The target was the bromodomain of human histone acetyltransferase KAT2A.

Target sequence: KDPDQLYTTLKNLLAQIKSHPSAWPFMEPVKKSEAPDYYEVIRFPIDLKTMTERLRSRYYVTRKLFVADLQRVIANCREYNPPDSEYCRCASALEKFFYFKLKEG

Starting antibody Fv, numbered sequentially along each chain: VH: QVQLVQSGAEVKKPGSSVKVSCKASGYTFTAYAISWVRQAPGQGLEWIGGIYIRDLRANYNAKFQGRVTITVDKSTTTAYMELSSLRSEDTAVYFCARLDSAPSVEGMDVWGQGTTVTVSS VL: DIQMTQSPSSLSASVGDRVTITCKASQSINKWVAWYQQKPGKAPKFLIYAASNRASGVPDRFSGSGSGTDFTLTISSLQPEDFATYFCQQSYIYPRTFGQGTKLEIK

The two are predicted to dock like this:
Amino acid sequence: KDPDQLYTTLKNLLAQIKSHPSAWPFMEPVKKSEAPDYYEVIRFPIDLKTMTERLRSRYYVTRKLFVADLQRVIANCREYNPPDSEYCRCASALEKFFYFKLKEG
Amino acid sequence: QVQLVQSGAEVKKPGSSVKVSCKASGYTFTAYAISWVRQAPGQGLEWIGGIYIRDLRANYNAKFQGRVTITVDKSTTTAYMELSSLRSEDTAVYFCARLDSAPSVEGMDVWGQGTTVTVSS
Amino acid sequence: DIQMTQSPSSLSASVGDRVTITCKASQSINKWVAWYQQKPGKAPKFLIYAASNRASGVPDRFSGSGSGTDFTLTISSLQPEDFATYFCQQSYIYPRTFGQGTKLEIK
Repeated sequence: KDPDQLYTTLKNLLAQIKSHPSAWPFMEPVKKSEAPDYYEVIRFPIDLKTMTERLRSRYYVTRKLFVADLQRVIANCREYNPPDSEYCRCASALEKFFYFKLKEG
Repeated sequence: QVQLVQSGAEVKKPGSSVKVSCKASGYTFTAYAISWVRQAPGQGLEWIGGIYIRDLRANYNAKFQGRVTITVDKSTTTAYMELSSLRSEDTAVYFCARLDSAPSVEGMDVWGQGTTVTVSS
Repeated sequence: DIQMTQSPSSLSASVGDRVTITCKASQSINKWVAWYQQKPGKAPKFLIYAASNRASGVPDRFSGSGSGTDFTLTISSLQPEDFATYFCQQSYIYPRTFGQGTKLEIK
């Protein structure tokens, strides 16, 4: 598959994800000052800012790598936060959104 | 300084309604939730419900659903709790509290001074 | 609904004592318990979140521990200002529920 076409496709998808109303908890890395034990509990942290940096550096050489990072954003949230938390509610809404977008193309 | 200031004490008859206000100041109102908790005389704490200000999503304790409505006026940074069909067992101090839903906290970190509601004939 | 059961319901202790209050959840709630202190006629004060983290401004003689179903609040050296009623609260699922409270009295 054309690498530049993949890049453009993933750039557009990531932009849509970042502008989703439920994306706000995941925009930047979790601050240790706000969650002191976060990096002890979550071994493989990821966030939408880090994904943007990875996209720009051409790390996403396949769609599969991109989807794995998105899935890990959601999974980390559910692992760390209580299930009825605002953050988990946002994660579920964002998950539904990006699976819908993945089915479109 | 973060502050929640509640409306004054109320004396109500059975079958009536009460609406308690909670004015928030000193923080970004939309970034937190507001919870309502009551305490009958000599008793423990009972969670009534809460509302996330960002999306106005409310959660209610099933014991109160149907009698409780939690609303918000973002322009005055004020939350309201209305309890209808009052009974004598609704006599309590009603507190509002700010819920910090940030990662790892999930706690009511700032409380209003409380509003005494007395239901008597 | 998750029931939170505190023990003891009350206790008497002297200044300087180490005090332990326990809270048991009716199902696993991971670490999602908060502790509050309430003095007579006052609103509750936020003490501990996520089982073991002190809220801002809480003296380090207060500590929390536990996970799953069993949680503990410890005051390592009781001060005169610590007599109050203490409540645990689960923040795992809705509805939020409190323990019945533990009244700590100065002997």

All structures and changes in binding were predicted computationally, and none was confirmed by measurement.

## Trial 1: Heavy-chain T28I+S101G

All told, the heavy-chain T28I+S101G variant was predicted to bind much like the starting design, which remained the parent (the best variant so far). Position 28 made no stable contact with either residue. In CDR-H3, Gly101 gave up the serine's hydrogen bond to target Glu86 and only grazed target Tyr87. A new bond from heavy-chain Tyr52 to the Glu86 backbone may have compensated.

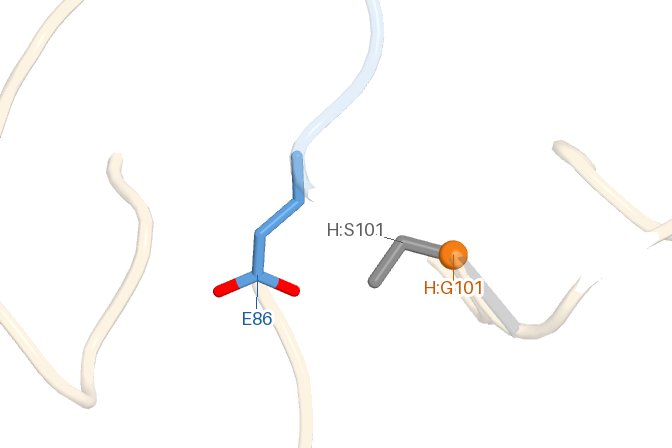
Heavy-chain S101G beside target Glu86, with the old side chain gray, the new residue orange and the target blue. Throughout, dashed lines are the polar contacts of just the one model drawn; the text follows the consensus of the predictions, so the two can differ.

## Trial 2: Heavy-chain P103R

In this binder, heavy-chain P103R did not appreciably alter predicted binding and was dropped. Arginine preserved the proline's packing against target Tyr80 and Tyr87, reached target Val30, and hydrogen-bonded to Tyr87 and the target Pro25 backbone. Heavy-chain Asp55, however, lost its salt bridge to target Arg89, possibly cancelling these gains.

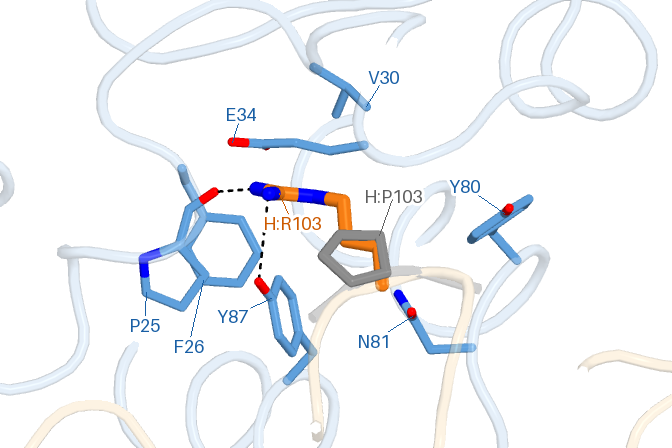
Heavy-chain P103R among target Pro25, Val30, Tyr80 and Tyr87.

## Trial 3: Heavy-chain R57Y

With heavy-chain R57Y, binding was expected to be better, and this variant became the parent. The CDR-H2 arginine had rested against target Arg89, placing two positive charges together. Tyrosine kept the packing and presumably relieved the repulsion, although heavy-chain Asp55 now lay near the similarly charged target Glu86.

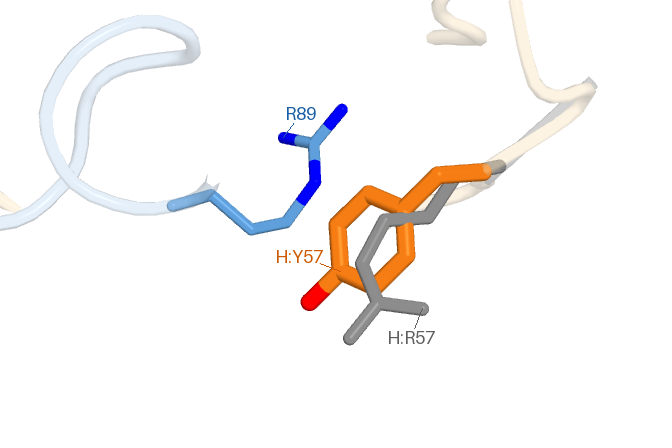
Heavy-chain R57Y beside target Arg89.

## Trial 4: Heavy-chain S104G + light-chain I93R

When the binder carried heavy-chain S104G + light-chain I93R, its predicted affinity rose, and both replacements were retained. Heavy-chain Ser104 had touched target Ala35 and hydrogen-bonded to the target Glu34 backbone, whereas glycine bonded through its own backbone to target Asn81. In CDR-L3, arginine turned the isoleucine's nonpolar contact with target Asp84 into a salt bridge and also lay against target Pro83. Backbone flexibility or charge pairing could have helped, but neither replacement was tested alone.

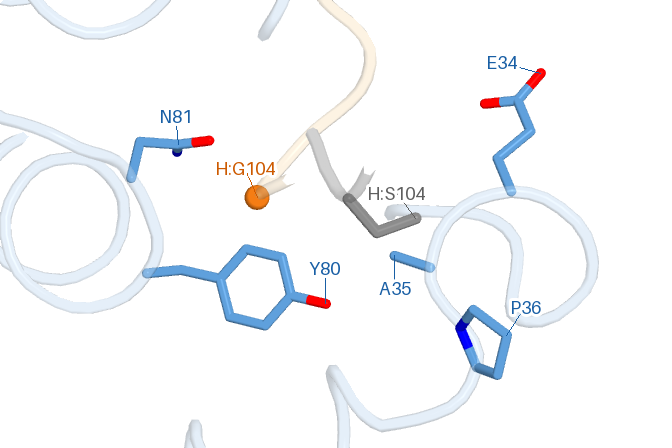
Heavy-chain S104G near target Glu34, Ala35 and Asn81.

## Trial 5: Heavy-chain A31N+A58T

Overall, the heavy-chain A31N+A58T variant was computed to bind no differently, and the parent stood. Neither position engaged the target consistently before or after, although heavy-chain Tyr52 gained a contact with target Arg89.

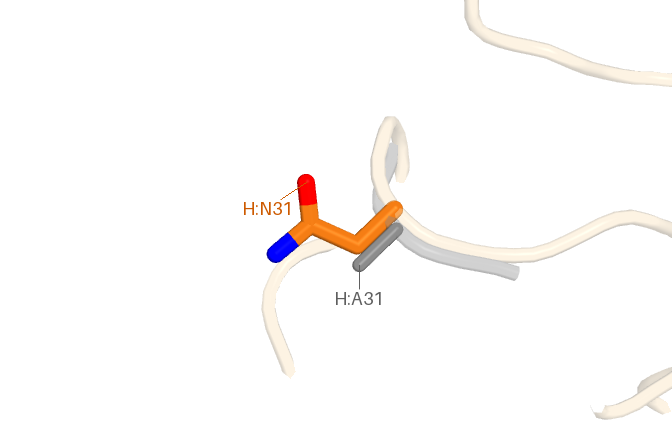
Heavy-chain A31N, with no target residue close enough to be drawn.

## Trial 6: Heavy-chain A31N

On its own, heavy-chain A31N left modelled binding essentially unchanged and was not kept. Like the alanine, this CDR-H1 asparagine found no lasting partner on the target.

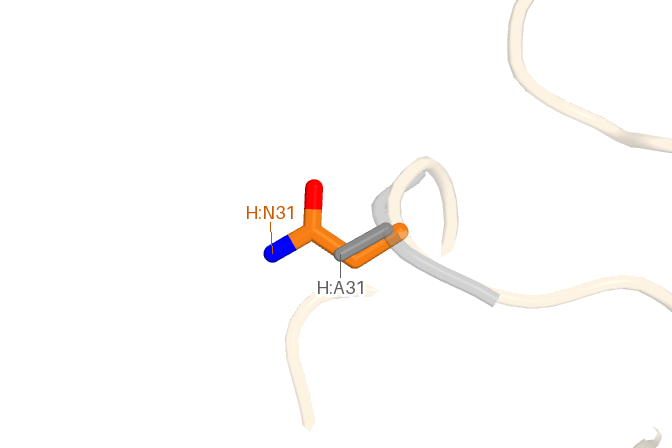
The single replacement heavy-chain A31N, with no target residue in range.

## Trial 7: Heavy-chain S101A

Once heavy-chain S101A was made, binding was predicted to be slightly better, and the replacement entered the parent. Alanine exchanged the serine's hydrogen bond and packing with target Glu86 for a backbone hydrogen bond to target Tyr87, while heavy-chain Glu106 lost its bond to the Glu86 backbone. Glycine had not formed the Tyr87 bond in an earlier background, so the less flexible alanine may have positioned the loop better.

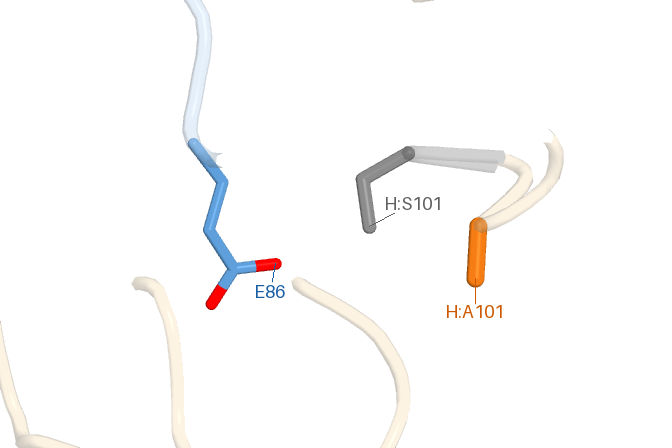
Heavy-chain S101A beside target Glu86.

## Trial 8: Light-chain Y94F

With the binder carrying light-chain Y94F, computed affinity held steady and the parent was retained. Phenylalanine preserved both the packing and the backbone hydrogen bond with target Asp84, neither of which needed the hydroxyl. Light-chain Arg93 lost its salt bridge to Asp84 and its contact with target Pro83 without evident cost.

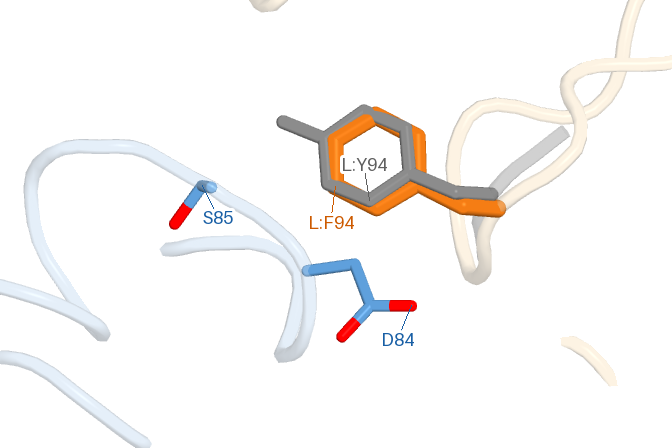
Light-chain Y94F near target Asp84 and Ser85.

## Trial 9: Heavy-chain R54Y + light-chain R96P

All told, the heavy-chain R54Y + light-chain R96P variant was predicted to bind far more weakly and was rejected. Heavy-chain Arg54 had lain against target Trp24, and light-chain Arg96 had hydrogen-bonded to the target Asp84 backbone. The variant could not be placed reliably, so its contacts were unknown. Proline cannot donate such a bond and might have distorted CDR-L3, but the two effects were not separated.

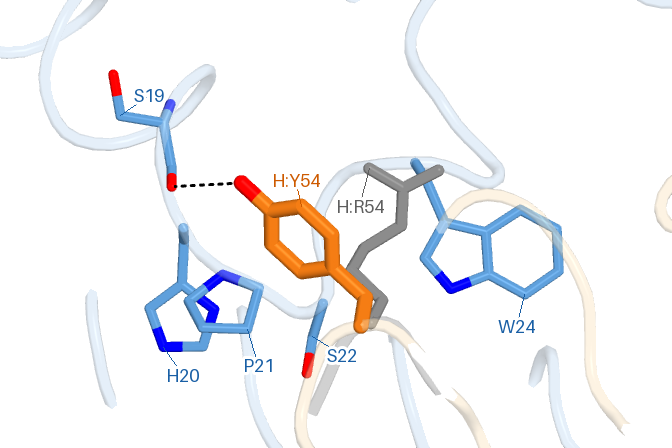
Heavy-chain R54Y near target Pro21, Ser22 and Trp24, with the old binder laid onto the new pose.

## Trial 10: Heavy-chain Y57N

In this binder, heavy-chain Y57N made little difference to predicted binding, and tyrosine stayed. The smaller asparagine still contacted target Arg89, suggesting that removing the positive charge had mattered more here than adding a ring.

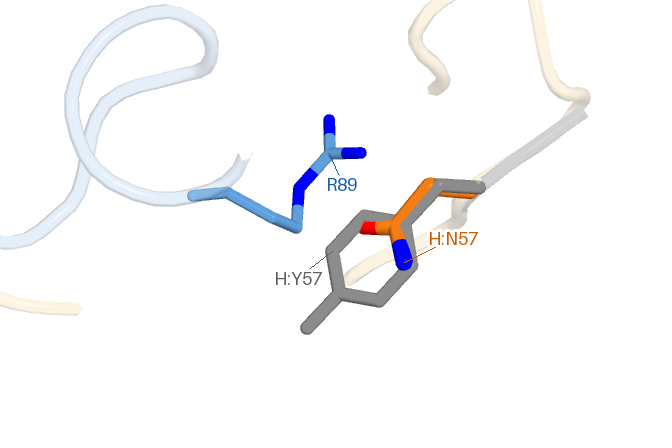
Heavy-chain Y57N beside target Arg89.

## Trial 11: Heavy-chain E106Q

With heavy-chain E106Q, binding was expected to be poorer, so glutamate was kept. It had packed against target Pro82 and Ser85, whereas glutamine held only Pro82. Despite some new light-chain contacts, the backbone bonds from heavy-chain Ala101 and Gly104 to target Tyr87 and Asn81 disappeared. The carboxylate may therefore have helped to organize CDR-H3.

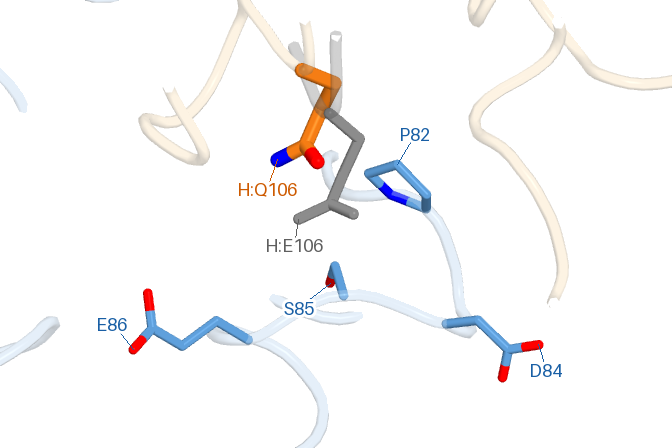
Heavy-chain E106Q near target Pro82, Asp84, Ser85 and Glu86.

## Trial 12: Heavy-chain A102S

When the binder carried heavy-chain A102S, its modelled affinity fell, and the replacement was discarded. Alanine had brushed target Glu34 and Tyr87, while serine only skimmed target Asn81. These faint contacts explained little, but neighboring heavy-chain Ala101 lost its bond to Tyr87, perhaps because the added hydroxyl shifted the loop.

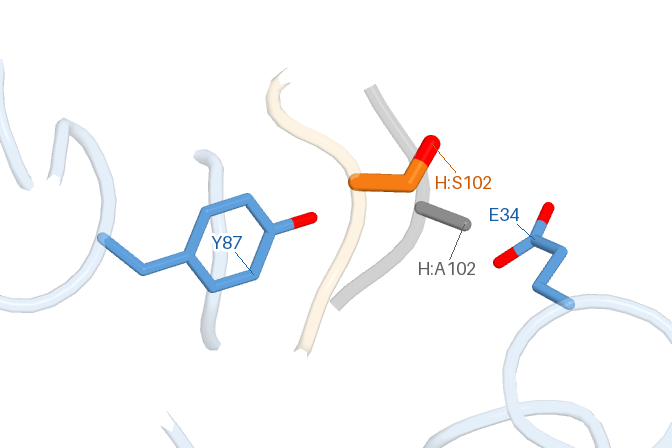
Heavy-chain A102S near target Glu34 and Tyr87.

## Trial 13: Heavy-chain Y52N+D55Q

On balance, the heavy-chain Y52N+D55Q variant was computed to bind more weakly and was set aside. Asn52 kept the contact with target Glu86 and added a hydrogen bond to it. Gln55 removed the like-charge pairing with Glu86, but traded the salt bridge to target Arg89 for hydrogen bonds to target Ser22, Trp24 and Arg89. These may not have made up for the ion pair, although neither replacement was isolated.

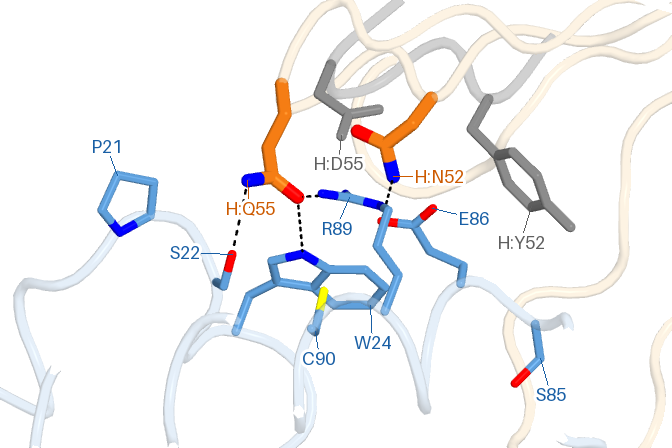
Heavy-chain Y52N+D55Q among target Ser22, Trp24, Glu86 and Arg89.

## Trial 14: Light-chain N53T

Light-chain N53T did not noticeably alter predicted binding and was not adopted. The CDR-L2 asparagine had made only marginal contact with target Asp37, and threonine made no persistent contact, as suited a peripheral position.

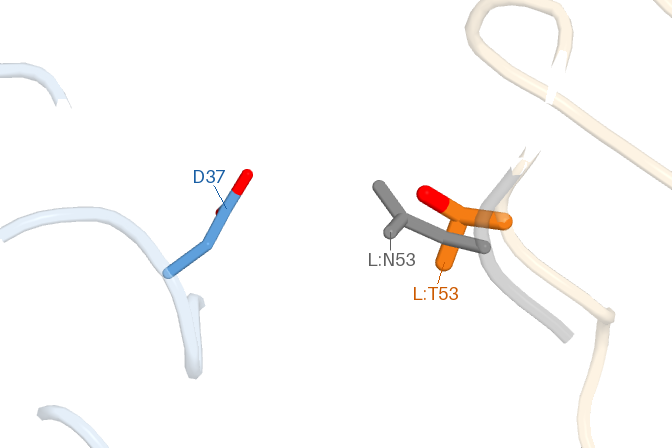
Light-chain N53T near target Asp37.

## Trial 15: Heavy-chain R54W

After heavy-chain R54W, binding was predicted to be poorer, and arginine remained. Tryptophan kept the contact with target Trp24, reached target Pro21 and Cys90, and hydrogen-bonded to target Glu86. These additions did not explain the decline. A flexible, positive side chain may simply have suited the Trp24 ring and its acidic surroundings better.

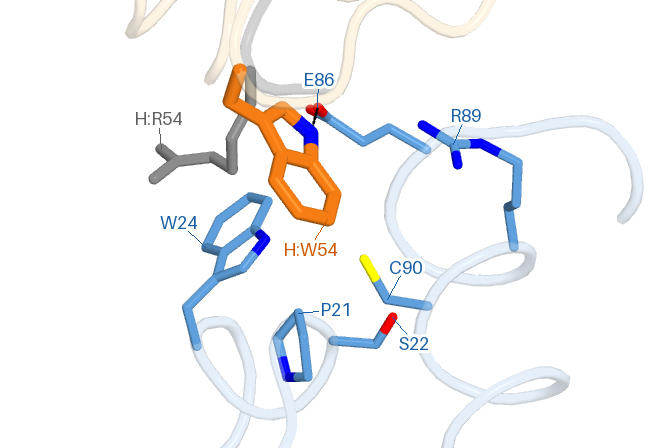
Heavy-chain R54W among target Pro21, Trp24, Glu86 and Cys90.

## Trial 16: Heavy-chain Y52A

When the binder carried heavy-chain Y52A, its expected affinity stayed level, leaving the parent unchanged. Tyrosine had packed against target Glu86, whereas alanine scarcely reached target Glu86 and Arg89, implying that the ring contributed little.

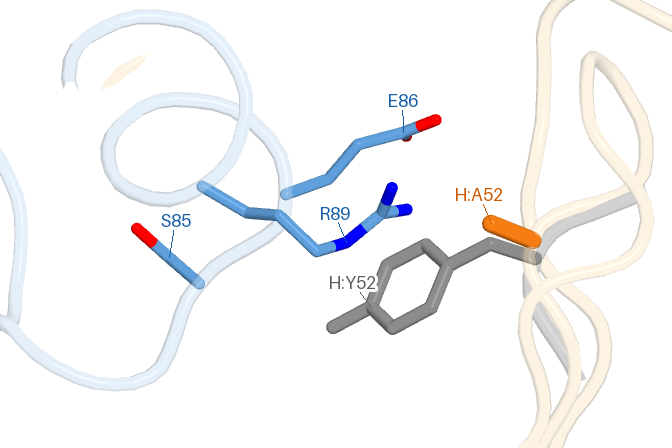
Heavy-chain Y52A near target Ser85, Glu86 and Arg89.

## Trial 17: Heavy-chain Y52F

Overall, the heavy-chain Y52F variant was predicted to bind like the parent and was not retained. Phenylalanine maintained the packing against target Glu86 without the hydroxyl. Light-chain Arg93 again lost its contacts with target Pro83 and Asp84 with no apparent penalty.

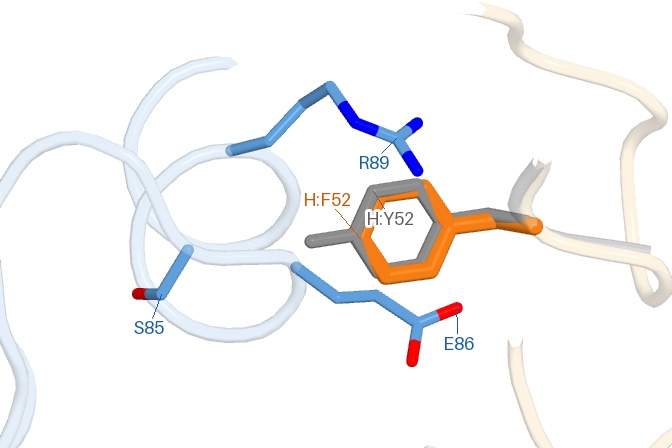
Heavy-chain Y52F near target Ser85, Glu86 and Arg89.

## Trial 18: Heavy-chain P103L

In this binder, heavy-chain P103L reduced predicted binding, so proline stayed. Leucine contacted target Val30, Ala35 and Tyr38 as well as Tyr80 and Tyr87. However, heavy-chain Ala101 lost its bond to Tyr87, and light-chain Arg93 its salt bridge. Since arginine had been tolerated at position 103 in an earlier parent, bulk alone seemed a less likely cause than a poor fit of the branched leucine in this loop.

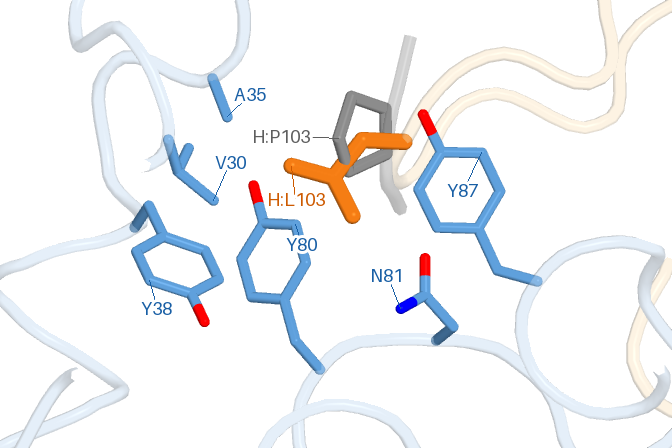
Heavy-chain P103L among target Val30, Ala35, Tyr38, Tyr80 and Tyr87.

## Trial 19: Light-chain W32S

With light-chain W32S, binding was expected to be poorer, and the replacement was rejected. The CDR-L1 tryptophan had covered target Tyr80, Asn81 and Pro82, but serine reached only Pro82, with which heavy-chain Glu106 also lost contact. Gains elsewhere apparently could not replace the broad indole surface.

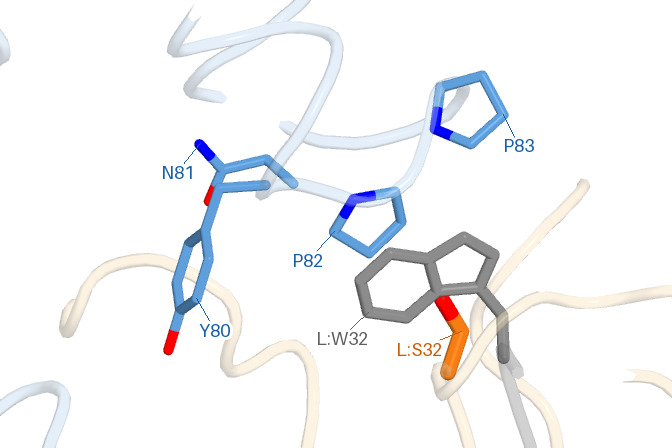
Light-chain W32S beside target Tyr80, Asn81, Pro82 and Pro83.

## The final design and the target's preferences

The highest-ranked variant combined heavy-chain R57Y+S101A+S104G with light-chain I93R. It had a confidently modelled interface and was predicted to bind far better than the starting design.

Final sequence: VH: QVQLVQSGAEVKKPGSSVKVSCKASGYTFTAYAISWVRQAPGQGLEWIGGIYIRDLYANYNAKFQGRVTITVDKSTTTAYMELSSLRSEDTAVYFCARLDAAPGVEGMDVWGQGTTVTVSS VL: DIQMTQSPSSLSASVGDRVTITCKASQSINKWVAWYQQKPGKAPKFLIYAASNRASGVPDRFSGSGSGTDFTLTISSLQPEDFATYFCQQSYRYPRTFGQGTKLEIK

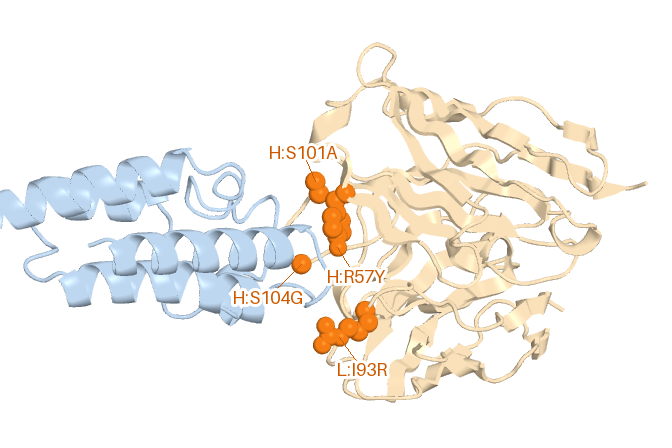
The final complex, with the target pale blue, the binder pale orange and side chains that differ from the start as orange spheres.

The predictions favored a binder that engaged the target from Tyr80 to Arg89 with both chains. In heavy-chain CDR-H3, they favored small residues at 101 and 104, whose backbones bonded to target Tyr87 and Asn81, together with Ala102, Pro103 against the two target tyrosines, and Glu106 against target Pro82 and Ser85. In the light chain, they favored a large aromatic at 32, while Tyr92, Arg93, Tyr94 and Arg96 gathered around target Asp84, although the Arg93 salt bridge appeared dispensable. In heavy-chain CDR-H2, the preferred arrangement placed Arg54 on target Trp24 and met target Arg89 with Asp55 and an uncharged residue at 57.

Heavy-chain positions 28, 31, 52 and 58 and light-chain position 53 tolerated change. The predictions argued against arginine at heavy-chain 57, tryptophan at 54, serine at 102, leucine at 103 and glutamine at 106, and against shrinking light-chain Trp32. They also disfavored heavy-chain Y52N+D55Q and, most strongly, heavy-chain R54Y + light-chain R96P. Additional contacts alone were a poor guide to predicted affinity.